# Editing a nanobody against bacterial 5-keto-4-deoxy-D-glucarate aldolase

The target was bacterial 5-keto-4-deoxy-D-glucarate aldolase: MSETFKQRLKSGEEVLLLITSITTGRTELEDSLALGSYDAIFIDGQHSTFSEERLEQFCSVTEDLGVPTQIRIPHTRLTYMAGRYCDFGLSSVMVPEVMEEASVDEAIEYFYYGTLGRRSWGGASRAGAKHFDTSSDQYRLEYANWWNNFGVLCVQLESVEGVTRARKFAMKEGIDYLAFGPNDLMFNLERHPGYSLKTVKECVLNVADQVKDLGVPLCWAIPTTAENRDEYRELGISVFWEGSQLNE

The starting nanobody, numbered sequentially like the target, was: QVQLQESGGGLVQAGGSLRLSCAASGRTLRIRSSGWFRQAPGKEREFVAAVSIFFGFTYYADSVKGRFTISRDNAKNTVFLQMNSLKPEDTAVYYCAGANGLKDASDPDSWDYWGKGTQVTVSS

The two are predicted to dock like this:
């Protein structure tokens, strides 16, 4: 049975993320989580303010609630910070605006421990750490192996370069899924009138074809509702965002 | 409204095995951790085993490690406790528990939902 966020992504089952603010309190989170079957909580560090202290506090709450947390980091150039952000209790990172393989390589290097990557060892707030015997001389290796099989790494496609290279990104060991940034992709397509694909829909279909044999799912990184998902499923999308259903 | 219902209890000889089941119904989306406690007459309810969806970890009381196995069938909203190498000291009413989140599996106050219990009796 697929039980973790990473395992459900690998199984090809539909995955749903709850979109919320880093300032949302425990009670509201509990109530929101009760209204849907969410695999993870998503917070946006790119277009919303946050502090590392608030991130650590938020992740402590979500870990107590039994739900992994993903952040979209502020910028592609901060990919080297992925491991640091995970030291505050994150289970997952989305890297925005990925245009080249070097950015994917950097994400893997800083998100995973050896031998897959080179994430630095340390910190008291790492996700899941309280479930390990921290006095064991095997702790470092047991945690690292667990993390490399638990943590979820996503890269976001929002340019003609990203669409063109999507298969190359998906083939790299450690990439769990690809996400579309549809509005920024639309802007980018408008700046590239010579590109062979003219619409976001064409780009989604093209990427789905590029990766169909790799088992790497695709995400529509805009909130959806149960009523409007079918058109995206027909394009090959299986990872969705949803806002809180409280007060609907 | 979450309802938990245990089954599979009974009488078994020492050294034998028994499998308990706990079916959840109602608003089961609120259950992210499942566990088992037990209570012998005149004693406080004690932790036996737990499983958390969050990181896929299982937890066991020292007295049952290596003998008991907790597992979960997510499609059926059912948790199981496989009890092997049973001892007379394992005699108790076994309670299924569920939680929305879990800070300390061994603390009964960390659990939000409880079943009515099923009797396990191990004869010598």
């Amino acid at each position: 049975m697929s039980e973790t966020f990473k395992q459900r992504l690998k199984s090809g089952e539909e995955v749903l993320l709850l979109i919320t603010s880093i300032t949302t309190g425990r009670t509201e989170l509990e109530d929101s989580l009760a209204l849907g079957s969410y695999d993870a909580i998503f917070i946006d560090g790119q277009h919303s303010t946050f502090s590392e202290e608030r991130l650590e506090q938020f992740c402590s709450v979500t870990e107590d609630l039994g739900v992994p947390t993903q952040i979209r980091i502020p910028h592609t150039r901060l990919t080297y910070m992925a491991g640091r952000y995970c030291d505050f209790g994150l289970s997952s990172v989305m890297v925005p605006e990925v245009m080249e393989e070097a950015s994917v390589d950097e994400a893997i290097e800083y998100f995973y421990y050896g031998t897959l990557g080179r994430r630095s060892w340390g910190g008291a707030s790492r996700a899941g750490a309280k479930h390990f015997d921290t006095s064991s001389d095997q702790y470092r290796l047991e945690y690292a192996n667990w993390w490399n099989n638990f943590g979820v790494l996503c890269v976001q496609l929002e340019s003609v370069e990203g669409v063109t290279r999507a298969r190359k990104f998906a083939m790299k060991e450690g990439i769990d899924y690809l996400a579309f940034g549809p509005n920024d992709l639309m802007f980018n397509l408008e700046r590239h009138p010579g590109y062979s694909l003219k619409t976001v829909k064409e780009c989604v279909l093209n990427v789905a074809d590029q990766v169909k044999d790799l088992g790497v799912p695709l995400c529509w990184a805009i909130p959806t509702t149960a009523e409007n998902r079918d058109e995206y499923r027909e394009l090959g999308i299986s990872v969705f965002w949803e806002g809180s259903q409280l007060n609907e | 409204q979450v309802q938990l219902q245990e089954s599979g209890g009974g009488l078994v000889q020492a050294g034998g095995s028994l499998r308990l089941s706990c079916a959840a119904s109602g608003r089961t989306l609120r259950i992210r951790s499942s566990g088992w406690f037990r209570q012998a007459p005149g004693k406080e309810r004690e932790f036996v085993a737990a499983v958390s969806i969050f990181f896929g970890f299982t937890y066991y009381a020292d007295s049952v490690k290596g003998r008991f196995t907790i597992s979960r069938d997510n499609a059926k909203n059912t948790v199981f406790l496989q009890m092997n190498s049973l001892k007379p000291e394992d005699t108790a009413v076994y309670y299924c528990a569920g939680a929305n989140g879990l800070k300390d599996a061994s603390d009964p106050d960390s659990w939000d939902y409880w079943g009515k219990g099923t009797q396990v009796t191990v004869s010598s």

All structures and outcomes described here were predicted by a model, and none has been tested experimentally.

## The three binding loops

The first step, p.Gly101Trp in the binder's CDR3, was predicted to destabilize the complex. Neither design could be placed reliably on the target, so no contact accounted for the result. The edit put the largest side chain where there had been none, which may have crowded the loop or restricted its backbone. The starting sequence remained the working design.

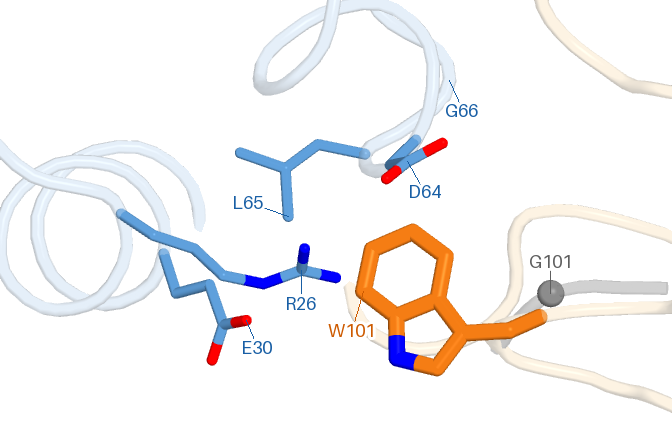
The p.Gly101Trp edit near target Glu30, Asp64 and Leu65, with the old binder laid onto the new pose, the old residue in gray, the new side chain in orange and target residues in blue. Each close-up shows one of several predicted models, with close polar atoms joined by dashes; the discussion ignores those that don't recur across predictions.

In CDR1, p.Arg32Phe made the nanobody less likely to bind, by the model, and was discarded. A flexible, positively charged hydrogen-bond donor had given way to a nonpolar ring. With the pose uncertain before and after, it was unclear which of these properties mattered.

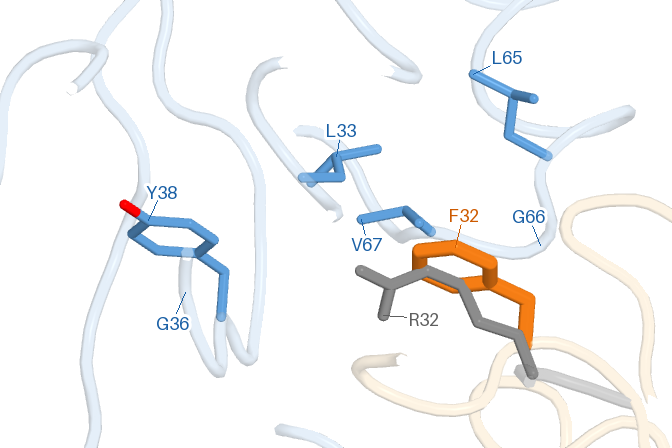
The p.Arg32Phe edit with target Leu33, Tyr38, Leu65 and Val67.

The CDR2 edit p.Phe55Gln was predicted to weaken the complex and was not kept. Again, no dependable contacts were available. Glutamine offers a polar amide in place of a flat hydrophobic face, so the result suggested that the ring was useful here.

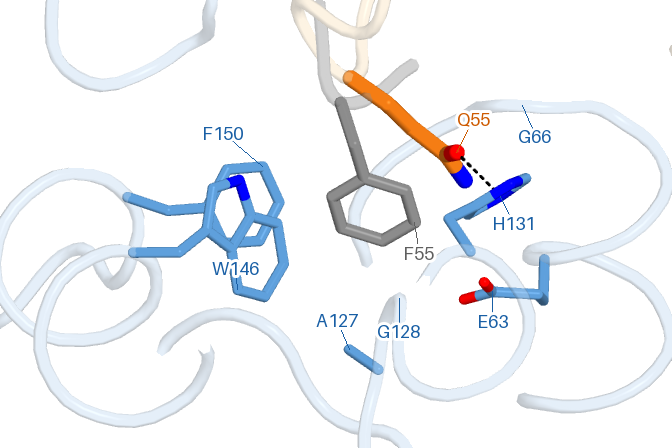
The p.Phe55Gln edit with target Glu63, Gly66, Trp146 and Phe150.

Back in CDR3, p.Gly101Ser lowered the modelled likelihood of binding, and glycine stayed. The binding mode was still unresolved. Because small serine and large tryptophan both fared worse, bulk alone seemed an insufficient explanation. The loop may instead have needed a backbone conformation that glycine adopts most easily.

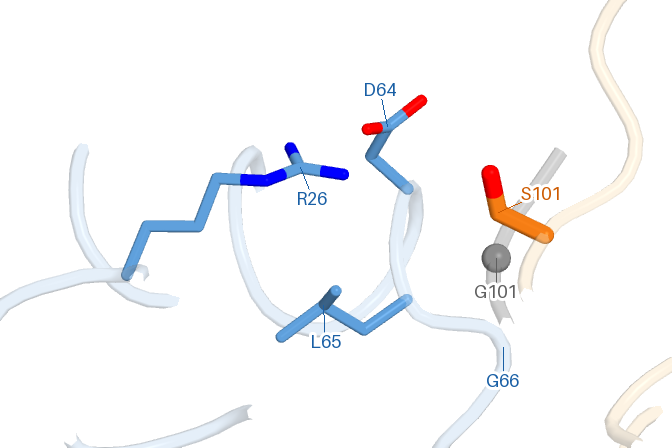
The p.Gly101Ser edit with target Arg26, Asp64, Leu65 and Gly66.

## CDR1 positions 32 and 29

With p.Arg32Met, the complex was predicted to be less stable, and the edit was set aside. Neither version had a trustworthy pose. Methionine preserves much of arginine's length and flexibility but lacks its charge and hydrogen-bond donors, which hinted that a long side chain was not enough.

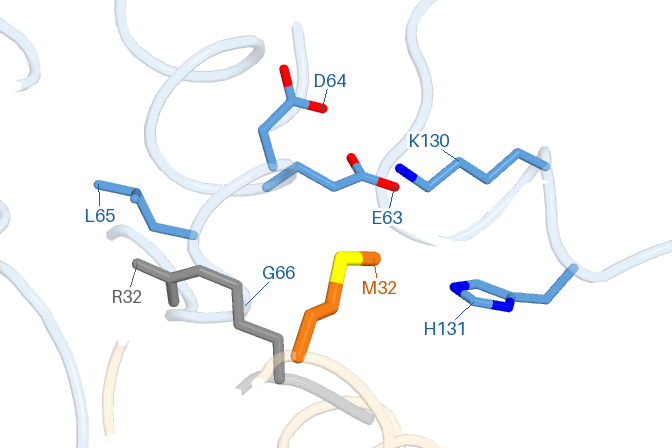
The p.Arg32Met edit near target Glu63, Asp64, Lys130 and His131, with the old binder laid onto the new pose.

The next step, p.Arg32Val, left the nanobody less likely to bind in the model and was also dropped. There were no reliable contacts to compare. Valine is short, branched and nonpolar, and presumably supplied neither the reach nor the polarity of arginine.

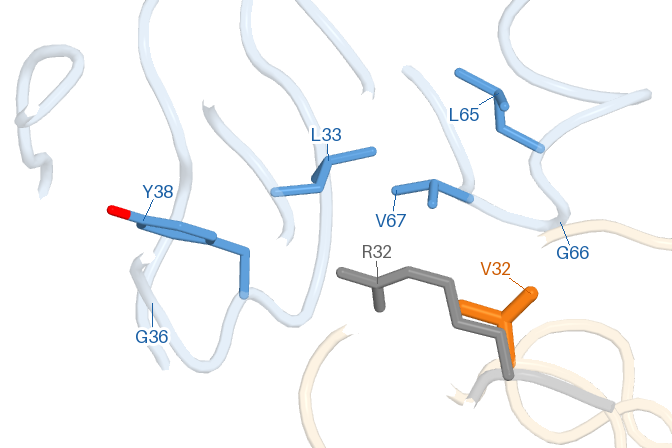
The p.Arg32Val edit with target Leu33, Gly36, Leu65 and Val67.

Three residues earlier, p.Leu29Met made no appreciable difference to predicted stability, so leucine was retained. The pose remained uncertain. Exchanging one hydrophobic side chain for another of similar size probably changed little about what this position offered the target.

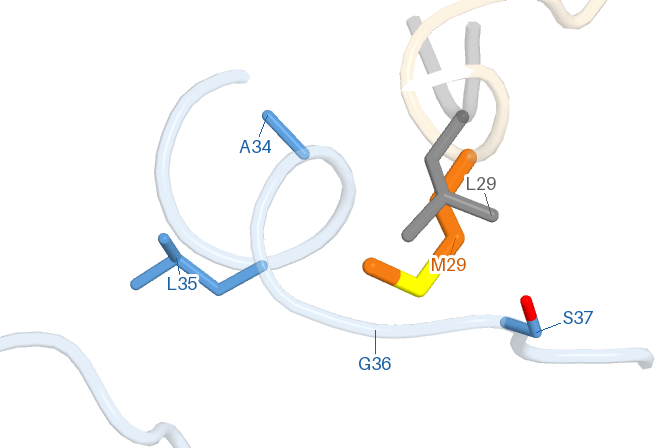
The p.Leu29Met edit with target Ala34, Leu35, Gly36 and Ser37.

The charge reversal p.Arg32Glu was predicted to destabilize the complex and was rejected, again without a dependable pose. Aromatic, flexible nonpolar, branched and acidic replacements had now all fared worse than arginine. A reasonable inference was that the position favored a long side chain ending in a positive, hydrogen-bond-donating group.

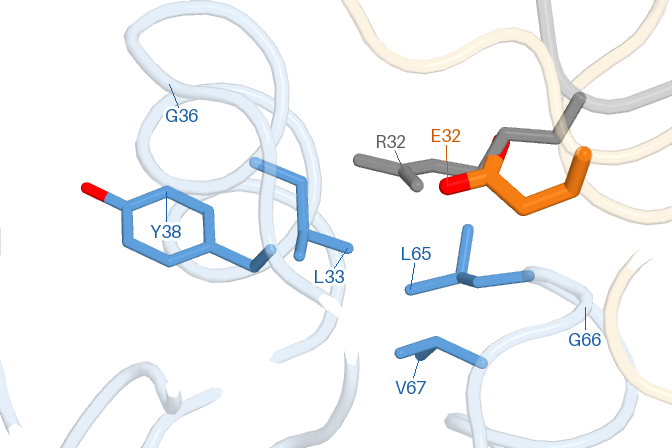
The p.Arg32Glu edit with target Leu33, Tyr38, Leu65 and Gly66.

The edit p.Leu29Thr was predicted to stabilize the complex and entered the working design. Whereas the leucine version had no well-defined placement, binder Thr29 formed a hydrogen bond to the backbone of target Ala34 and rested against Gly36 and Ser37. These target residues lay where a helix gave way to a loop. Backbone carbonyls at the end of a helix often lack partners, which may explain why a hydroxyl served better than leucine or methionine.

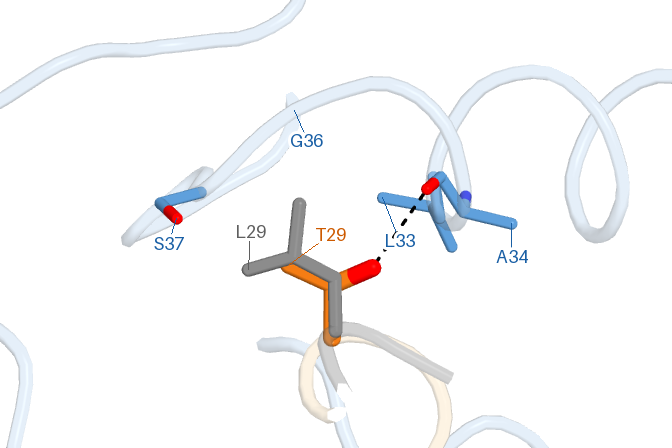
The p.Leu29Thr edit with target Leu33, Ala34, Gly36 and Ser37.

## CDR3 and the CDR1 residues around Thr29

In CDR3, p.Asn100Gly made binding more likely, by the model, and was carried forward. Binder Asn100 had formed a hydrogen bond with target Glu30, whereas glycine only grazed target Leu65. Elsewhere, binder Phe54 gained packing against target Asp39. Since the prediction improved despite a lost hydrogen bond, a smaller, more flexible residue may have let the loops settle better as a whole.

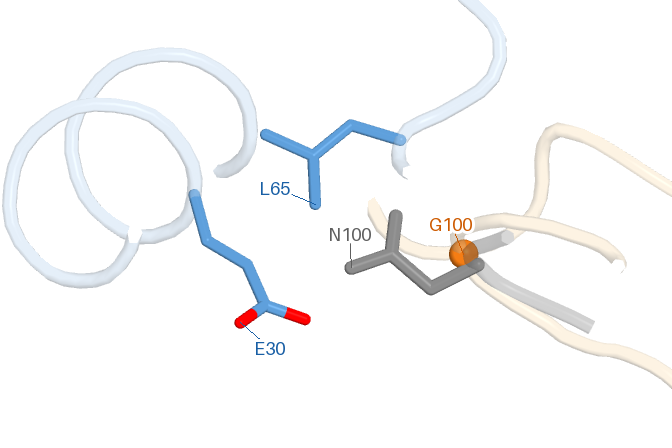
The p.Asn100Gly edit with target Glu30 and Leu65.

The CDR1 edit p.Ile31Leu reduced the predicted stability of the complex, so isoleucine stayed. Neither residue touched the target consistently, yet binder Phe54 lost its packing against target Asp39. The effect was probably indirect, with the branching of isoleucine perhaps helping to hold the neighboring loops in position.

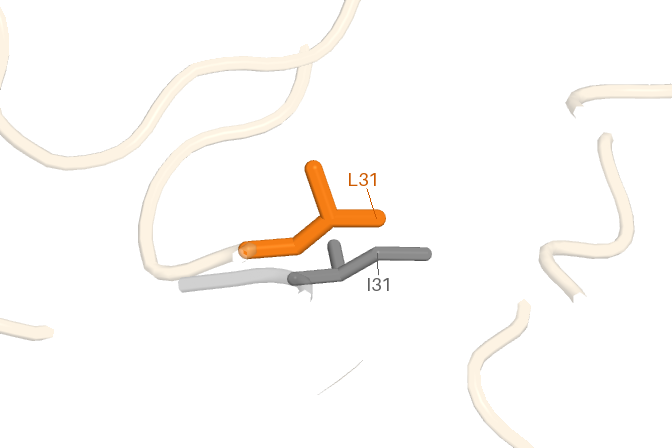
The p.Ile31Leu edit, with no target residue near enough to be drawn.

After p.Arg27Lys, also in CDR1, the model found the nanobody about as likely to bind as before, and the working design was unchanged. Arginine had brushed target Ala34 and Leu35, while lysine made no persistent contact. Those light touches apparently contributed little, although the role of the shared positive charge went untested.

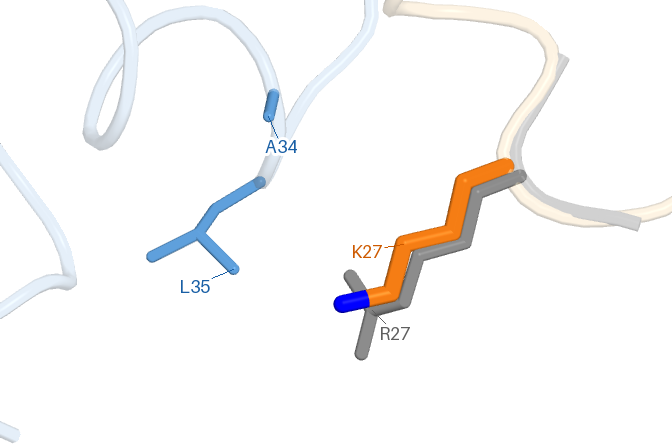
The p.Arg27Lys edit with target Ala34 and Leu35.

## CDR2, CDR1 and the target's loops

In CDR2, p.Ile53Trp was predicted to stabilize the complex and joined the working design. Isoleucine had only skimmed Glu3 and Thr4 near the target's N-terminus, whereas tryptophan packed against Glu3. The binder's framework residues Arg72 and Lys76 gained salt bridges to that same glutamate. Binder Phe55 also gained contact with target Pro68, while binder Phe54 lost its packing against target Gly66 and Val67. The broad indole ring may have steadied the N-terminal segment beside the two basic residues, so the benefit could have come from the wider rearrangement as well as the ring's own contact.

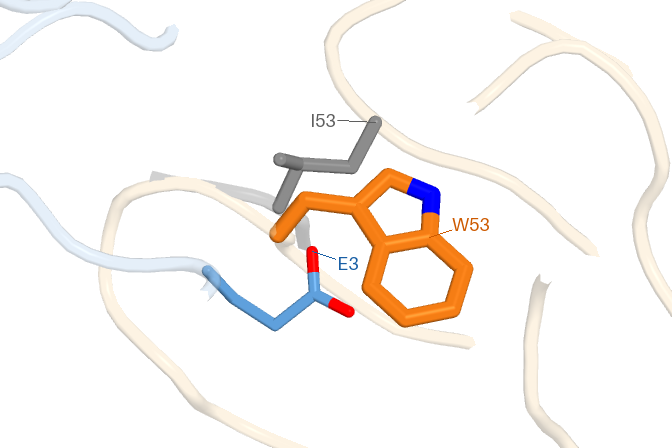
The p.Ile53Trp edit with target Glu3.

Further along CDR2, p.Phe57Gln left predicted stability essentially unchanged and was not adopted. Phenylalanine had lain against target Gly128, His131, Phe132 and Trp146. Glutamine kept the packing with His131 and Trp146, lost Phe132, and formed a hydrogen bond to the backbone of Gly128. The new polar interaction plausibly offset the lost aromatic contact, in contrast to the same exchange at binder position 55.

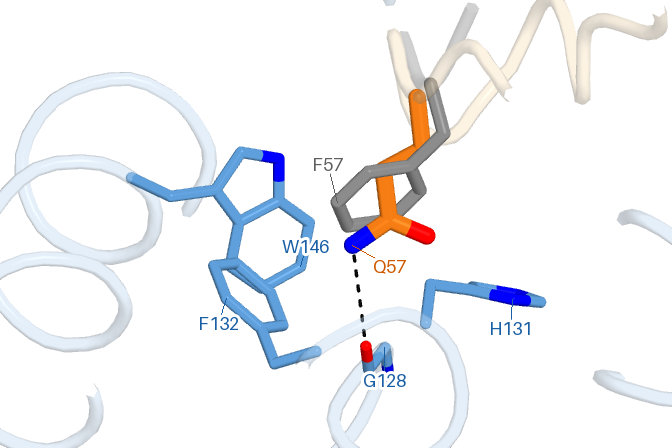
The p.Phe57Gln edit with target Gly128, His131, Phe132 and Trp146.

In CDR1, p.Thr29Arg made binding neither clearly more nor less likely, by the model, and threonine was kept. Both residues packed against target Ala34 and Gly36, but arginine traded the hydrogen bond to the Ala34 backbone for one to target Ser37. Taken with the leucine and methionine results, this suggested that hydrogen bonding mattered more here than size.

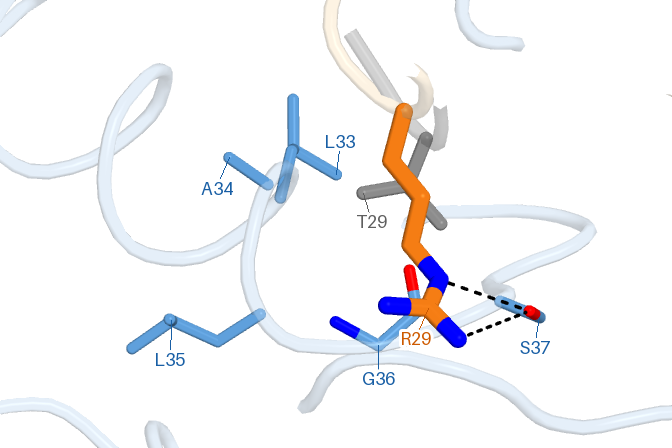
The p.Thr29Arg edit with target Leu33, Ala34, Leu35, Gly36 and Ser37.

## The interface as a whole

The best design combined p.Leu29Thr, p.Asn100Gly and p.Ile53Trp: QVQLQESGGGLVQAGGSLRLSCAASGRTTRIRSSGWFRQAPGKEREFVAAVSWFFGFTYYADSVKGRFTISRDNAKNTVFLQMNSLKPEDTAVYYCAGAGGLKDASDPDSWDYWGKGTQVTVSS

By the model, it was far more likely to bind than the starting nanobody, although its interface was predicted with only moderate confidence.

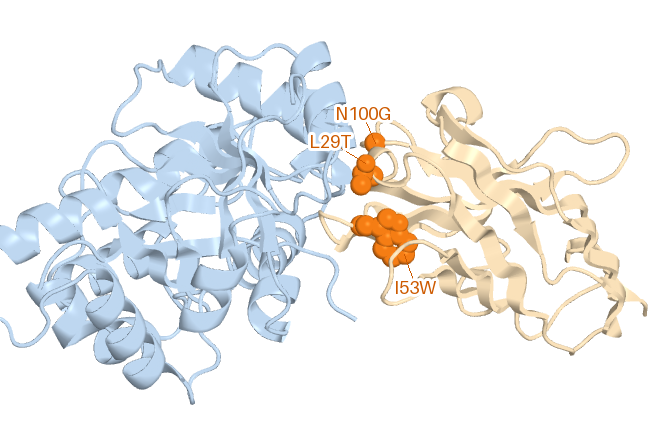
The whole final complex, with the target in pale blue, the binder in pale orange and the side chains that differ from the start as orange spheres.

Along the target helix containing Ala34, the predictions favored a hydrogen-bonding side chain at binder position 29, either threonine or arginine. Beside it, binder Arg30, which was never edited, formed a salt bridge with target Asp31. Binder Arg32 packed against target Leu33, Gly66 and Val67 and hydrogen-bonded to the backbone of Leu65, a combination that may explain why every replacement fared worse.

In CDR2, the predictions favored tryptophan at position 53, with binder Arg72 and Lys76 supplying positive charge around target Glu3. They also favored a ring at position 55, where phenylalanine sat among target Glu63, Gly66, Val67, Pro68, Trp146 and Phe150 and used its backbone to hydrogen-bond to Trp146. Position 57 accepted either a ring or an amide, while the unedited binder Tyr59 hydrogen-bonded to target His131.

CDR3 engaged mainly through its backbone, with binder Gly101 bonding to the backbone of target Asp64 and binder Leu102 to target Lys130. Glycine was favored at both positions 100 and 101. On these predictions, the binder changes to avoid were adding a side chain at 101, replacing Arg32, exchanging Phe55 for a polar amide, returning position 29 to a purely hydrophobic residue, and swapping Ile31 for leucine even though it made no steady contact with the target.